Q: A phenylalanine stands out near the end of the target, on a helix it shares with acidic residues. The protein is a putative bacterial metal-sulfur cluster biosynthetic enzyme.

Its sequence is: MVTESDVVEALHGVEDPELGMDIVELGLFYEAEIDGPNVKIIHSLTSMGCPAGPMIQESIHDAVAALPGVEAVEVELTFDPPWTPDKMSEDAKFILGFG

The starting minibinder, 94 residues long, is: SRRAADAAFKRALISFYKIVLRYGRREMPRELEMFRVLFRKFQAAGGRFDREMLEIMRDALESVLEKARGMPEIYRKLLRVRAEYEETKRMAEQ

Here is the predicted structure of the unmutated complex.
């Protein structure tokens, strides 16, 4: 059965194309709700106007849907709470700050 | 010039760090930590490398390349970054 750890690992493969960094490191992944084969991903974007939003959502869906044991994926974009740079991992802050 | 050498070191550090973070997070946790330590030392030195930092970079890269031998795409990426860094470093040290 799919686990939260499996989902998080898959999401490390999903990048924000503007920043070249995965959404887990960027702090854009908020929550995975797992109910057997049904997975819901709650995520954000760096801004409401991010043009990569639809592409990121499609990438999230495809990455999670490919996991063994997953039959349905829902992807929910939220700005509550709003994303801030403080949500980035230390590694992401380092890399993007040299940038 | 020395400024160019510091810039080349910084670019290489960032490039190696991103590759290991993206592809080697599970397989190379010690090496990732070595890059973190190196980054902090480089920042503390005002963006200027010293001999100790060069030794850490060399040791980290040797370890990463050894582990990446079984990971051809990662290995190829690391070799490209190393080649670019070595060329740039050589030119900057003239």
């Amino acid at each position: 059965m799919v686990t939260e750890s499996d989902v998080v690992e898959a999401l490390h493969g999903v990048e924000d194309p503007e920043l070249g960094m995965d959404i887990v490191e960027l702090g854009l992944f908020y929550e995975a709700e797992i109910d057997g084969p049904n997975v819901k991903i709650i995520h954000s974007l760096t801004s409401m106007g991010c043009p990569a939003g639809p592409m990121i959502q499609e990438s999230i869906h495809d990455a999670v849907a490919a996991l063994p044991g997953v039959e349905a994926v829902e992807v929910e974009l939220t700005f509550d709470p709003p994303w801030t740079p403080d949500k980035m991992s230390e590694d992401a802050k380092f890399i993007l700050g040299f940038g | 010039s020395r400024r160019a050498a510091d810039a080349a070191f910084k670019r290489a550090l960032i490039s190696f760090y991103k590759i290991v973070l993206r592809y080697g997070r599970r397989e190379m946790p010690r090496e990732l930590e070595m890059f973190r330590v190196l980054f902090r030392k480089f920042q503390a030195a005002g963006g200027r490398f010293d001999r100790e930092m060069l030794e850490i970079m060399r040791d980290a890269l040797e370890s990463v390349l050894e582990k990446a031998r079984g990971m051809p795409e990662i290995y190829r990426k690391l070799l490209r970054v190393r080649a670019e860094y070595e060329e740039t470093k050589r030119m900057a040290e003239q």

How do they meet?

A: The structures are computed rather than measured, and each mutation's effect is likewise inferred from how a prediction rates the interface. That phenylalanine is the target's Phe94. With Ile95 and Phe98, it offers a hydrophobic surface to the binder's first two helices, bordered by Glu90 and Asp91. The binder's Arg22, Arg25 and Arg26 reach another acidic patch around the target's His12. Each design mutates the best binder so far, called the parent, and is compared with it.

Q: What does I14Q do in the first helix?

A: Predicted binding is about the same, so the parent stays. Ile14 rests against the target's Phe98, whereas glutamine touches Phe94 and Ile95 and hydrogen-bonds to the Phe94 backbone. The exchange appears to be roughly even.

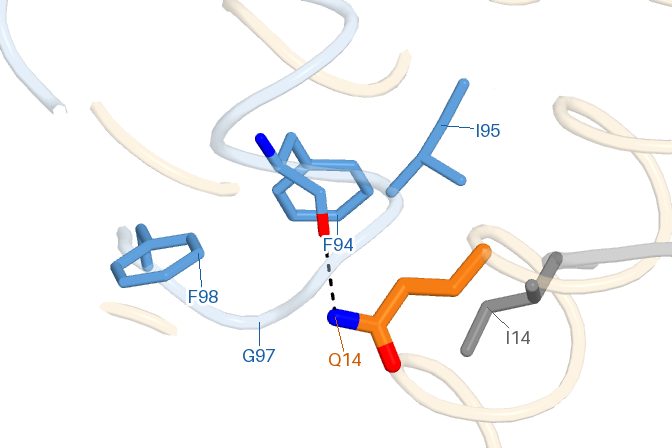
I14Q beside target Phe94, Ile95, Gly97 and Phe98, with the old side chain gray, the new one orange and target residues blue. The close-ups each come from a single predicted structure, whose polar contacts are dashed; the text goes by what most predictions agree on, which may be fewer bonds.

Q: And R22Y, toward the end of that helix?

A: It is predicted to bind worse and is dropped. Arg22 forms a salt bridge with the target's Glu15, which a neutral tyrosine cannot do. That may be the cost, though the mutant cannot be placed reliably on the target.

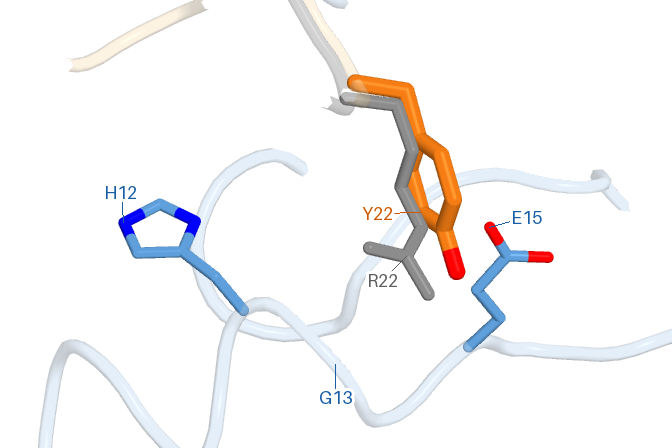
R22Y laid onto the parent's pose, near target His12, Gly13 and Glu15.

Q: What about R22K?

A: This design is predicted to bind better and becomes the parent. Lysine keeps the salt bridge to the target's Glu15, while the binder's Arg36 gains packing against target Asp91, and its Gln43 against target Phe94. Positive charge seems to suit position 22, and the shorter side chain may let the binder settle differently.

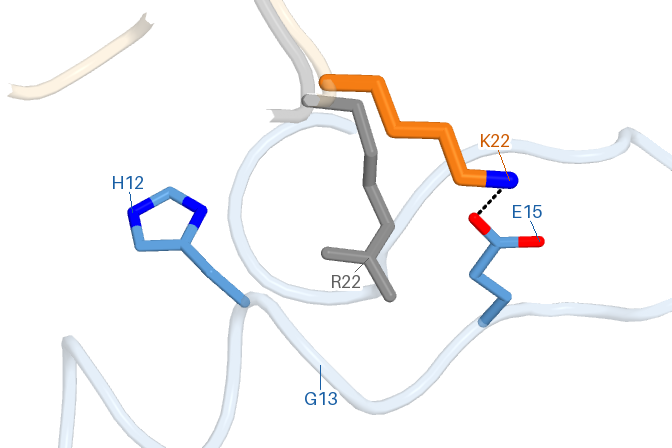
R22K with target His12, Gly13 and Glu15.

Q: How do L21F and R40V fare, one in each interface helix?

A: Together they are predicted to bind far worse, and neither is kept. In the parent, Leu21 lies against target Glu25 and Asp91, and Arg40 pairs with target Glu90 and touches Phe94. The mutant's placement is uncertain, so crowding by the ring and loss of the charge are only possible causes.

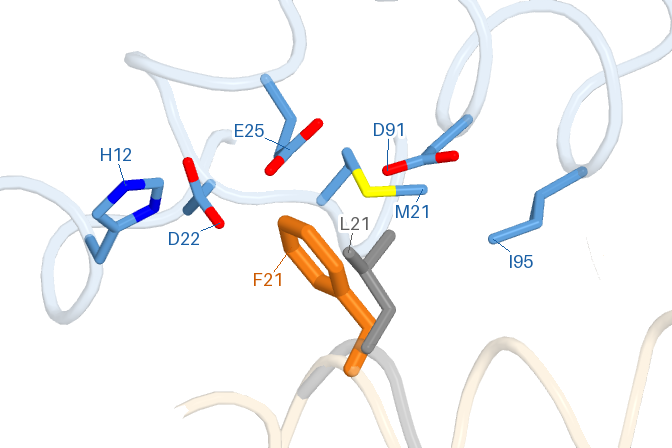
L21F laid onto the parent's pose, among target His12, Met21, Asp22, Glu25, Asp91 and Ile95.

Q: What happens with Y17W in the first helix and L32N in the second?

A: Predicted binding is much worse, so the parent stands. Tyr17 hydrogen-bonds to the target's Asp91 and packs against it, Phe94 and Ile95, while binder Leu32 only grazes Asp91. No dependable arrangement emerges for the mutant. Tryptophan may be too bulky, but asparagine could also unsettle its helix.

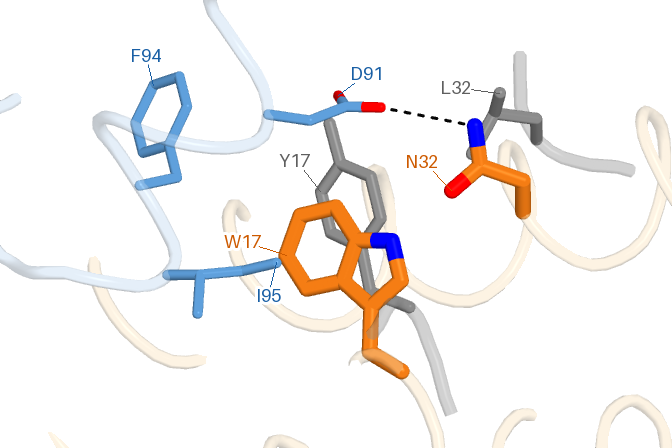
Y17W and L32N near target Asp91, Phe94 and Ile95.

Q: And Y17L with F39R, in the second helix?

A: This pair is predicted to bind far better, and both carry forward. Leu17 gives up the tyrosine's hydrogen bond and its contact with target Phe94, but still meets Asp91 and Ile95. Arg39 keeps the old ring's contact with target Phe94, adds Glu90, and forms a salt bridge with Asp91.

The binder's Lys10, Leu13 and Ile14 also gain contact with Phe94, although its Arg40 leaves target Glu90 and Phe94, and its Leu21 leaves target Glu25. Arginine plausibly suits a ring bordered by acids, and the smaller leucine may let the first helix close in, but neither mutation is tested alone.

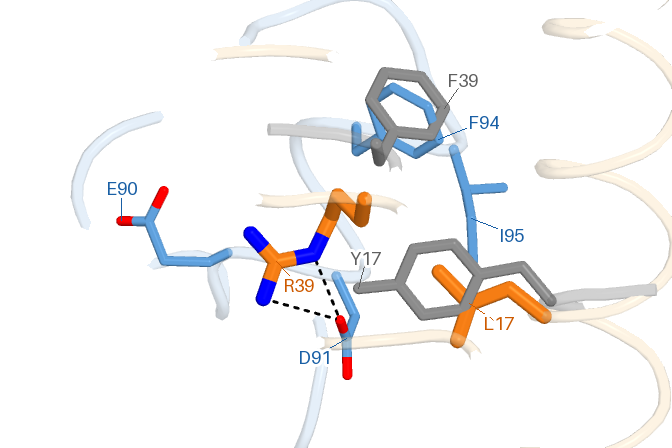
Y17L and F39R with target Glu90, Asp91, Phe94 and Ile95.

Q: What does R36Y do, a turn earlier in the second helix?

A: It is predicted to bind far worse and is discarded. Arg36 packs against the target's Asp91 and forms a salt bridge with it. Tyrosine hardly reaches that residue, and binder Leu21 loses contact with it too, suggesting that the charge pair anchors this region.

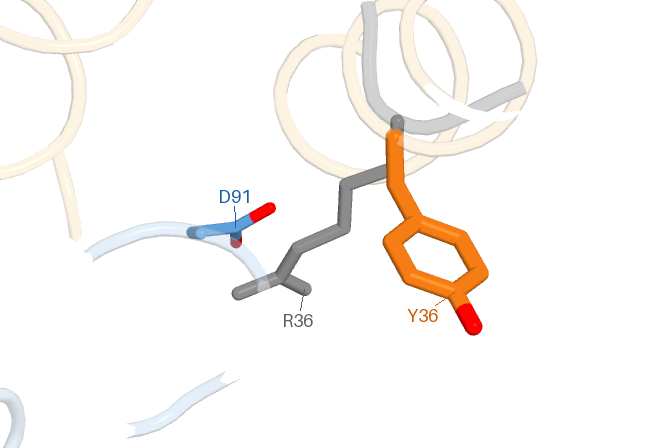
R36Y beside target Asp91.

Q: How about R39M with Q43K, along the same helix?

A: The prediction is for worse binding, so neither stays. Met39 still touches target Glu90 and Phe94 but lacks the salt bridge to Asp91. Lys43 preserves the glutamine's contact with target Phe94 and its hydrogen bond to the Gly99 backbone. The missing bridge is the likelier cause, even though binder Arg40 regains its pairing with Glu90.

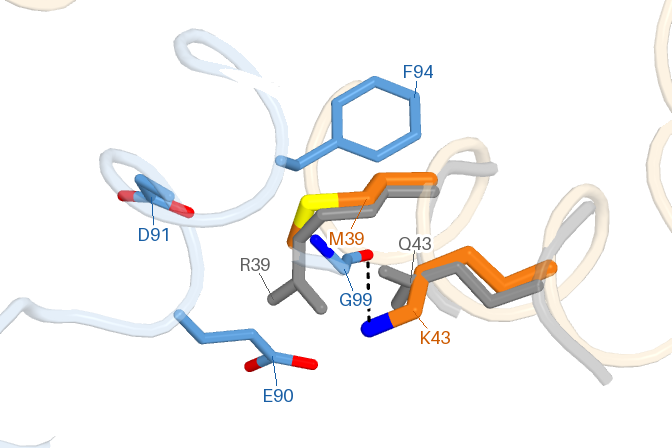
R39M and Q43K with target Glu90, Asp91, Phe94 and Gly99.

Q: And R39M with R25T, in the loop between the helices?

A: That design is predicted to bind far worse and is set aside. The parent's Arg25 lies against target His12 and bridges to Asp22 and Glu25, while its Arg39 pairs with target Asp91. Removing both charges may loosen the hold on both acidic patches, but the mutant has no trustworthy pose to inspect.

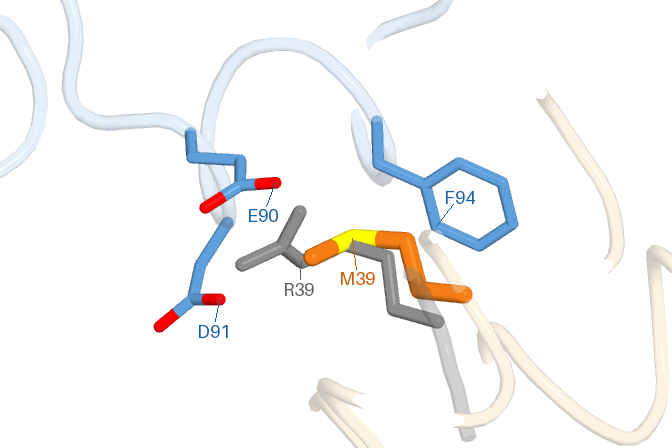
R39M near target Glu90, Asp91 and Phe94.

Q: What comes of L21I with the loop mutation R26V?

A: Predicted binding is essentially unchanged, and the parent is retained. Ile21 keeps contact with target Asp91 and adds Glu25. Val26 loses the arginine's salt bridge to target Glu9, but binder Arg25 switches to Glu9 from target Asp22 and Glu25, which may compensate.

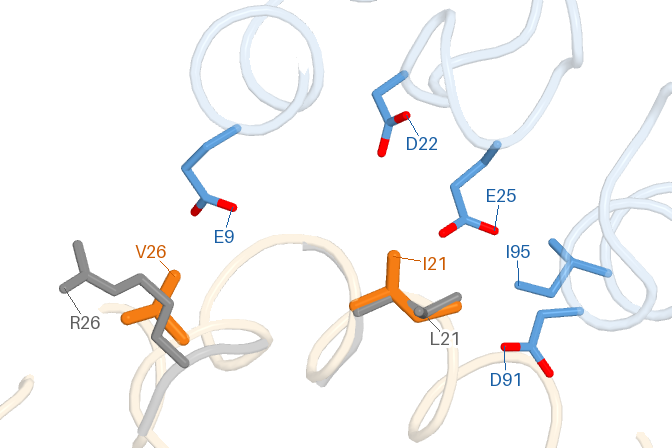
L21I and R26V with target Glu9, Asp22, Glu25, Asp91 and Ile95.

Q: What about R39M with F49P, in the loop after the second helix?

A: Far worse binding is predicted, and both are dropped. Met39 loses the arginine's contacts with target Glu90, Asp91 and Phe94 and merely brushes Ile95 and Leu96. Binder Lys10 also leaves Phe94. Position 49 has no consistent target contact before or after, so any effect of proline is probably indirect, through the binder's fold.

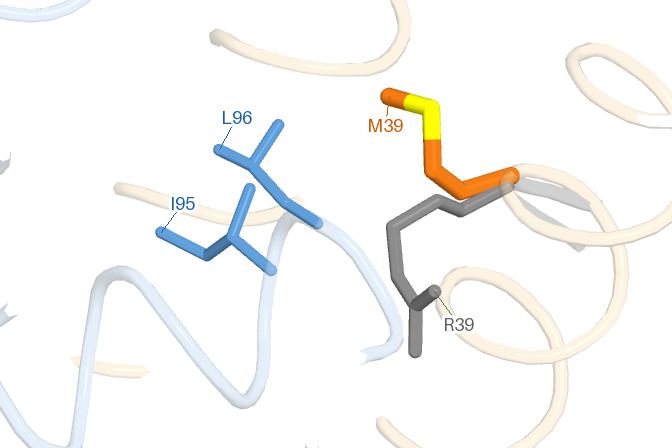
R39M near target Ile95 and Leu96, with the parent laid onto the new pose.

Q: And I14Q again, now with F35L in the second helix?

A: The design is predicted to bind better and takes over as parent. Ile14 by now touches target Phe94 and Ile95, and glutamine keeps both while adding a hydrogen bond to the Phe94 backbone. Binder Lys18 also reaches target Met21. Neither residue at position 35 steadily touches the target. Since I14Q is neutral in the starting binder, the gain could reflect its new surroundings, F35L, or both.

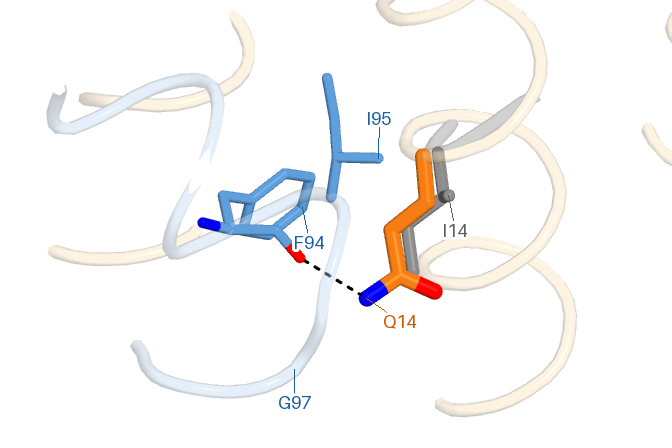
I14Q with target Phe94, Ile95 and Gly97.

Q: What does Q14N do?

A: Asparagine is predicted to bind worse, so Gln14 stays. Packing against target Phe94 and Ile95 survives, but the backbone hydrogen bond disappears. With one methylene fewer, the amide probably falls short.

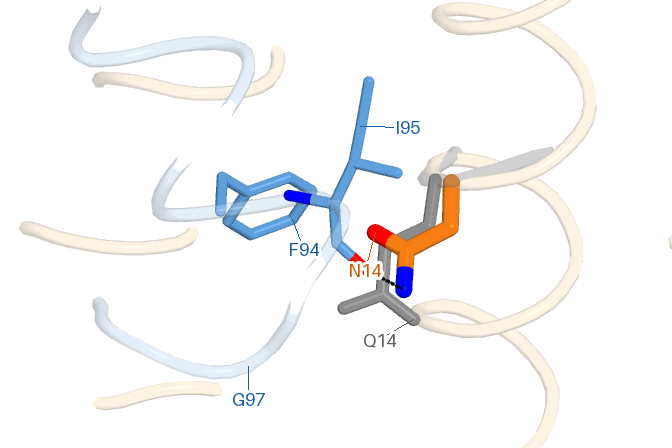
Q14N with target Phe94, Ile95 and Gly97.

Q: Back in the loop, how does R25M fare?

A: Predicted binding worsens, and arginine is kept. Methionine still lies against the target's His12, but loses the hydrogen bond to it and the salt bridges to Asp22 and Glu25. Binder Lys18 also slips off target Met21. Packing alone seems insufficient here.

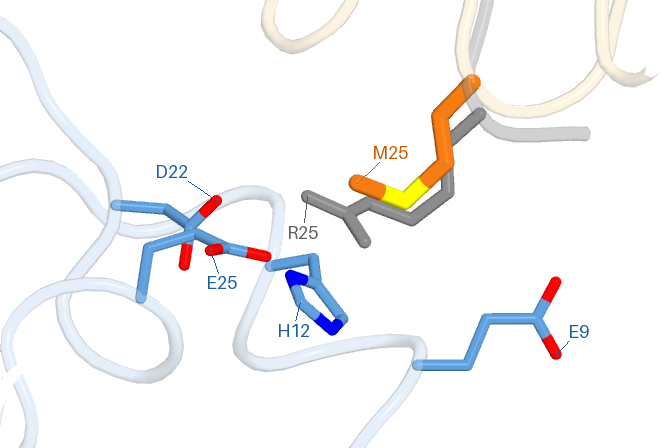
R25M among target Glu9, His12, Asp22 and Glu25.

Q: And L13W with L21Y, both in the first helix?

A: They are predicted to bind far worse and are not kept. Trp13 touches target Phe94 as leucine does, and Tyr21 even adds hydrogen bonds to target Glu25 and Asp91. However, the binder's Gln14 loses target Ile95, its Lys18 loses target Met21, and its Arg25 no longer hydrogen-bonds to target His12. The larger rings may push their neighbours out of place.

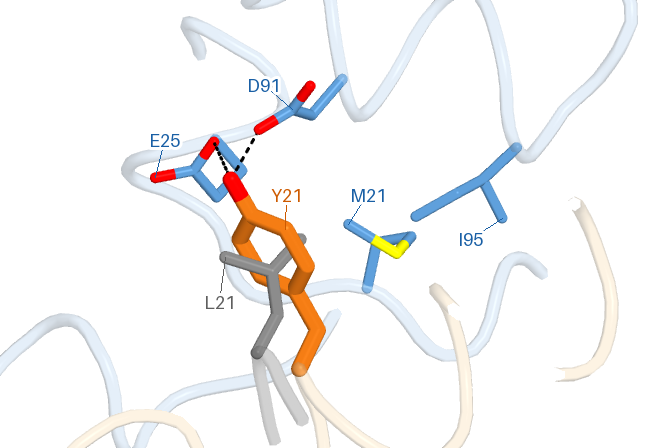
L21Y with target Met21, Glu25, Asp91 and Ile95.

Q: What about K18L, in the same helix?

A: There is little change in predicted binding, and Lys18 remains. Leucine keeps the contact with the target's Ile95 and loses Met21, suggesting that neither the Met21 contact nor this charge is essential.

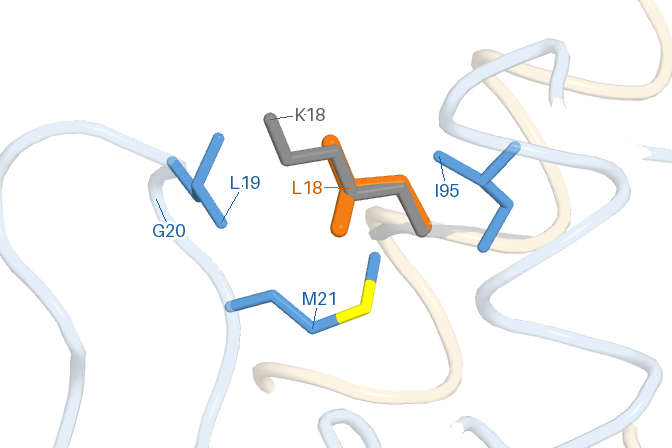
K18L near target Leu19, Gly20, Met21 and Ile95.

Q: How does R25H compare with the parent?

A: It is predicted to bind worse, so the parent holds. Histidine only skims target His12 and Glu25, without the arginine's hydrogen bond or salt bridges, and binder Lys18 loses target Met21. Shorter and mostly neutral, histidine probably lacks both reach and charge.

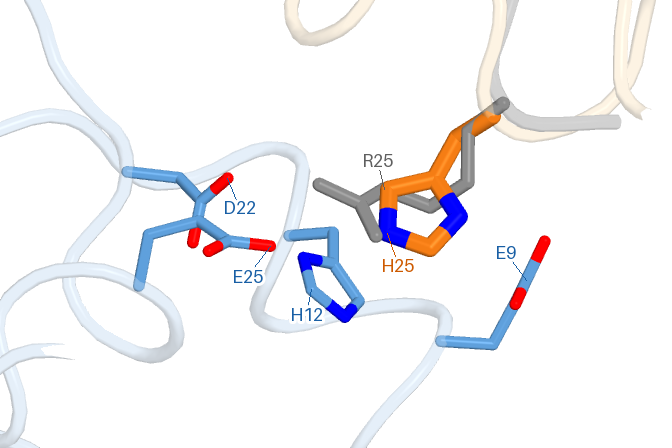
R25H among target Glu9, His12, Asp22 and Glu25.

Q: And L21E?

A: Worse binding is predicted, and leucine stays. Glutamate still touches the target's Asp91, but brings a negative charge close to it and to target Glu25. Repulsion is the likely explanation.

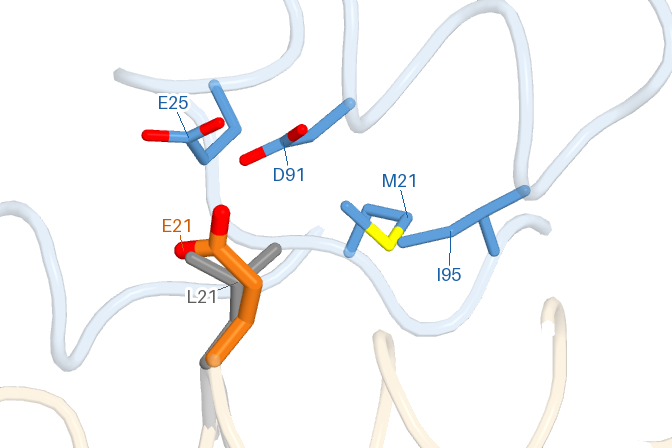
L21E with target Met21, Glu25, Asp91 and Ile95.

Q: Which design is best overall?

A: The one carrying I14Q, Y17L, R22K, F35L and F39R. It is predicted to bind far better than the start, with a confidently modelled interface.

Its sequence is: SRRAADAAFKRALQSFLKIVLKYGRREMPRELEMLRVLRRKFQAAGGRFDREMLEIMRDALESVLEKARGMPEIYRKLLRVRAEYEETKRMAEQ

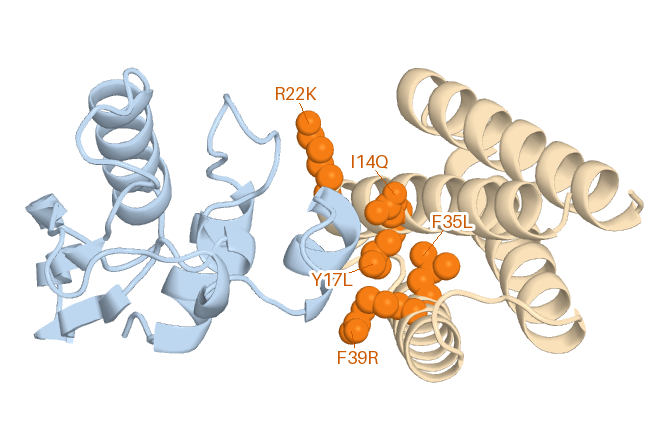
The whole final complex, with the target pale blue, the binder pale orange and side chains that differ from the start as orange spheres.

Q: So what does this target want from a binder?

A: The predictions favor close packing around the target's Phe94 and Ile95, flanked by positive charge. The binder's Lys10, Leu13, Gln14, Arg39, Phe42 and Gln43 surround Phe94, with glutamine at 14 long enough to hydrogen-bond to its backbone. Moderate aliphatic side chains suit binder positions 17 and 21, while 18 tolerates lysine or leucine.

For the acidic patches, they favor arginines at binder positions 36 and 39 facing target Asp91, lysine at 22 facing target Glu15, and arginine at 25 reaching the acids around target His12. They argue against neutral replacements at those positions, a shorter amide at 14, or an acid at 21. Large rings at 13, 17 and 21 and proline at 49 also look unfavorable, though that evidence comes only from paired mutations.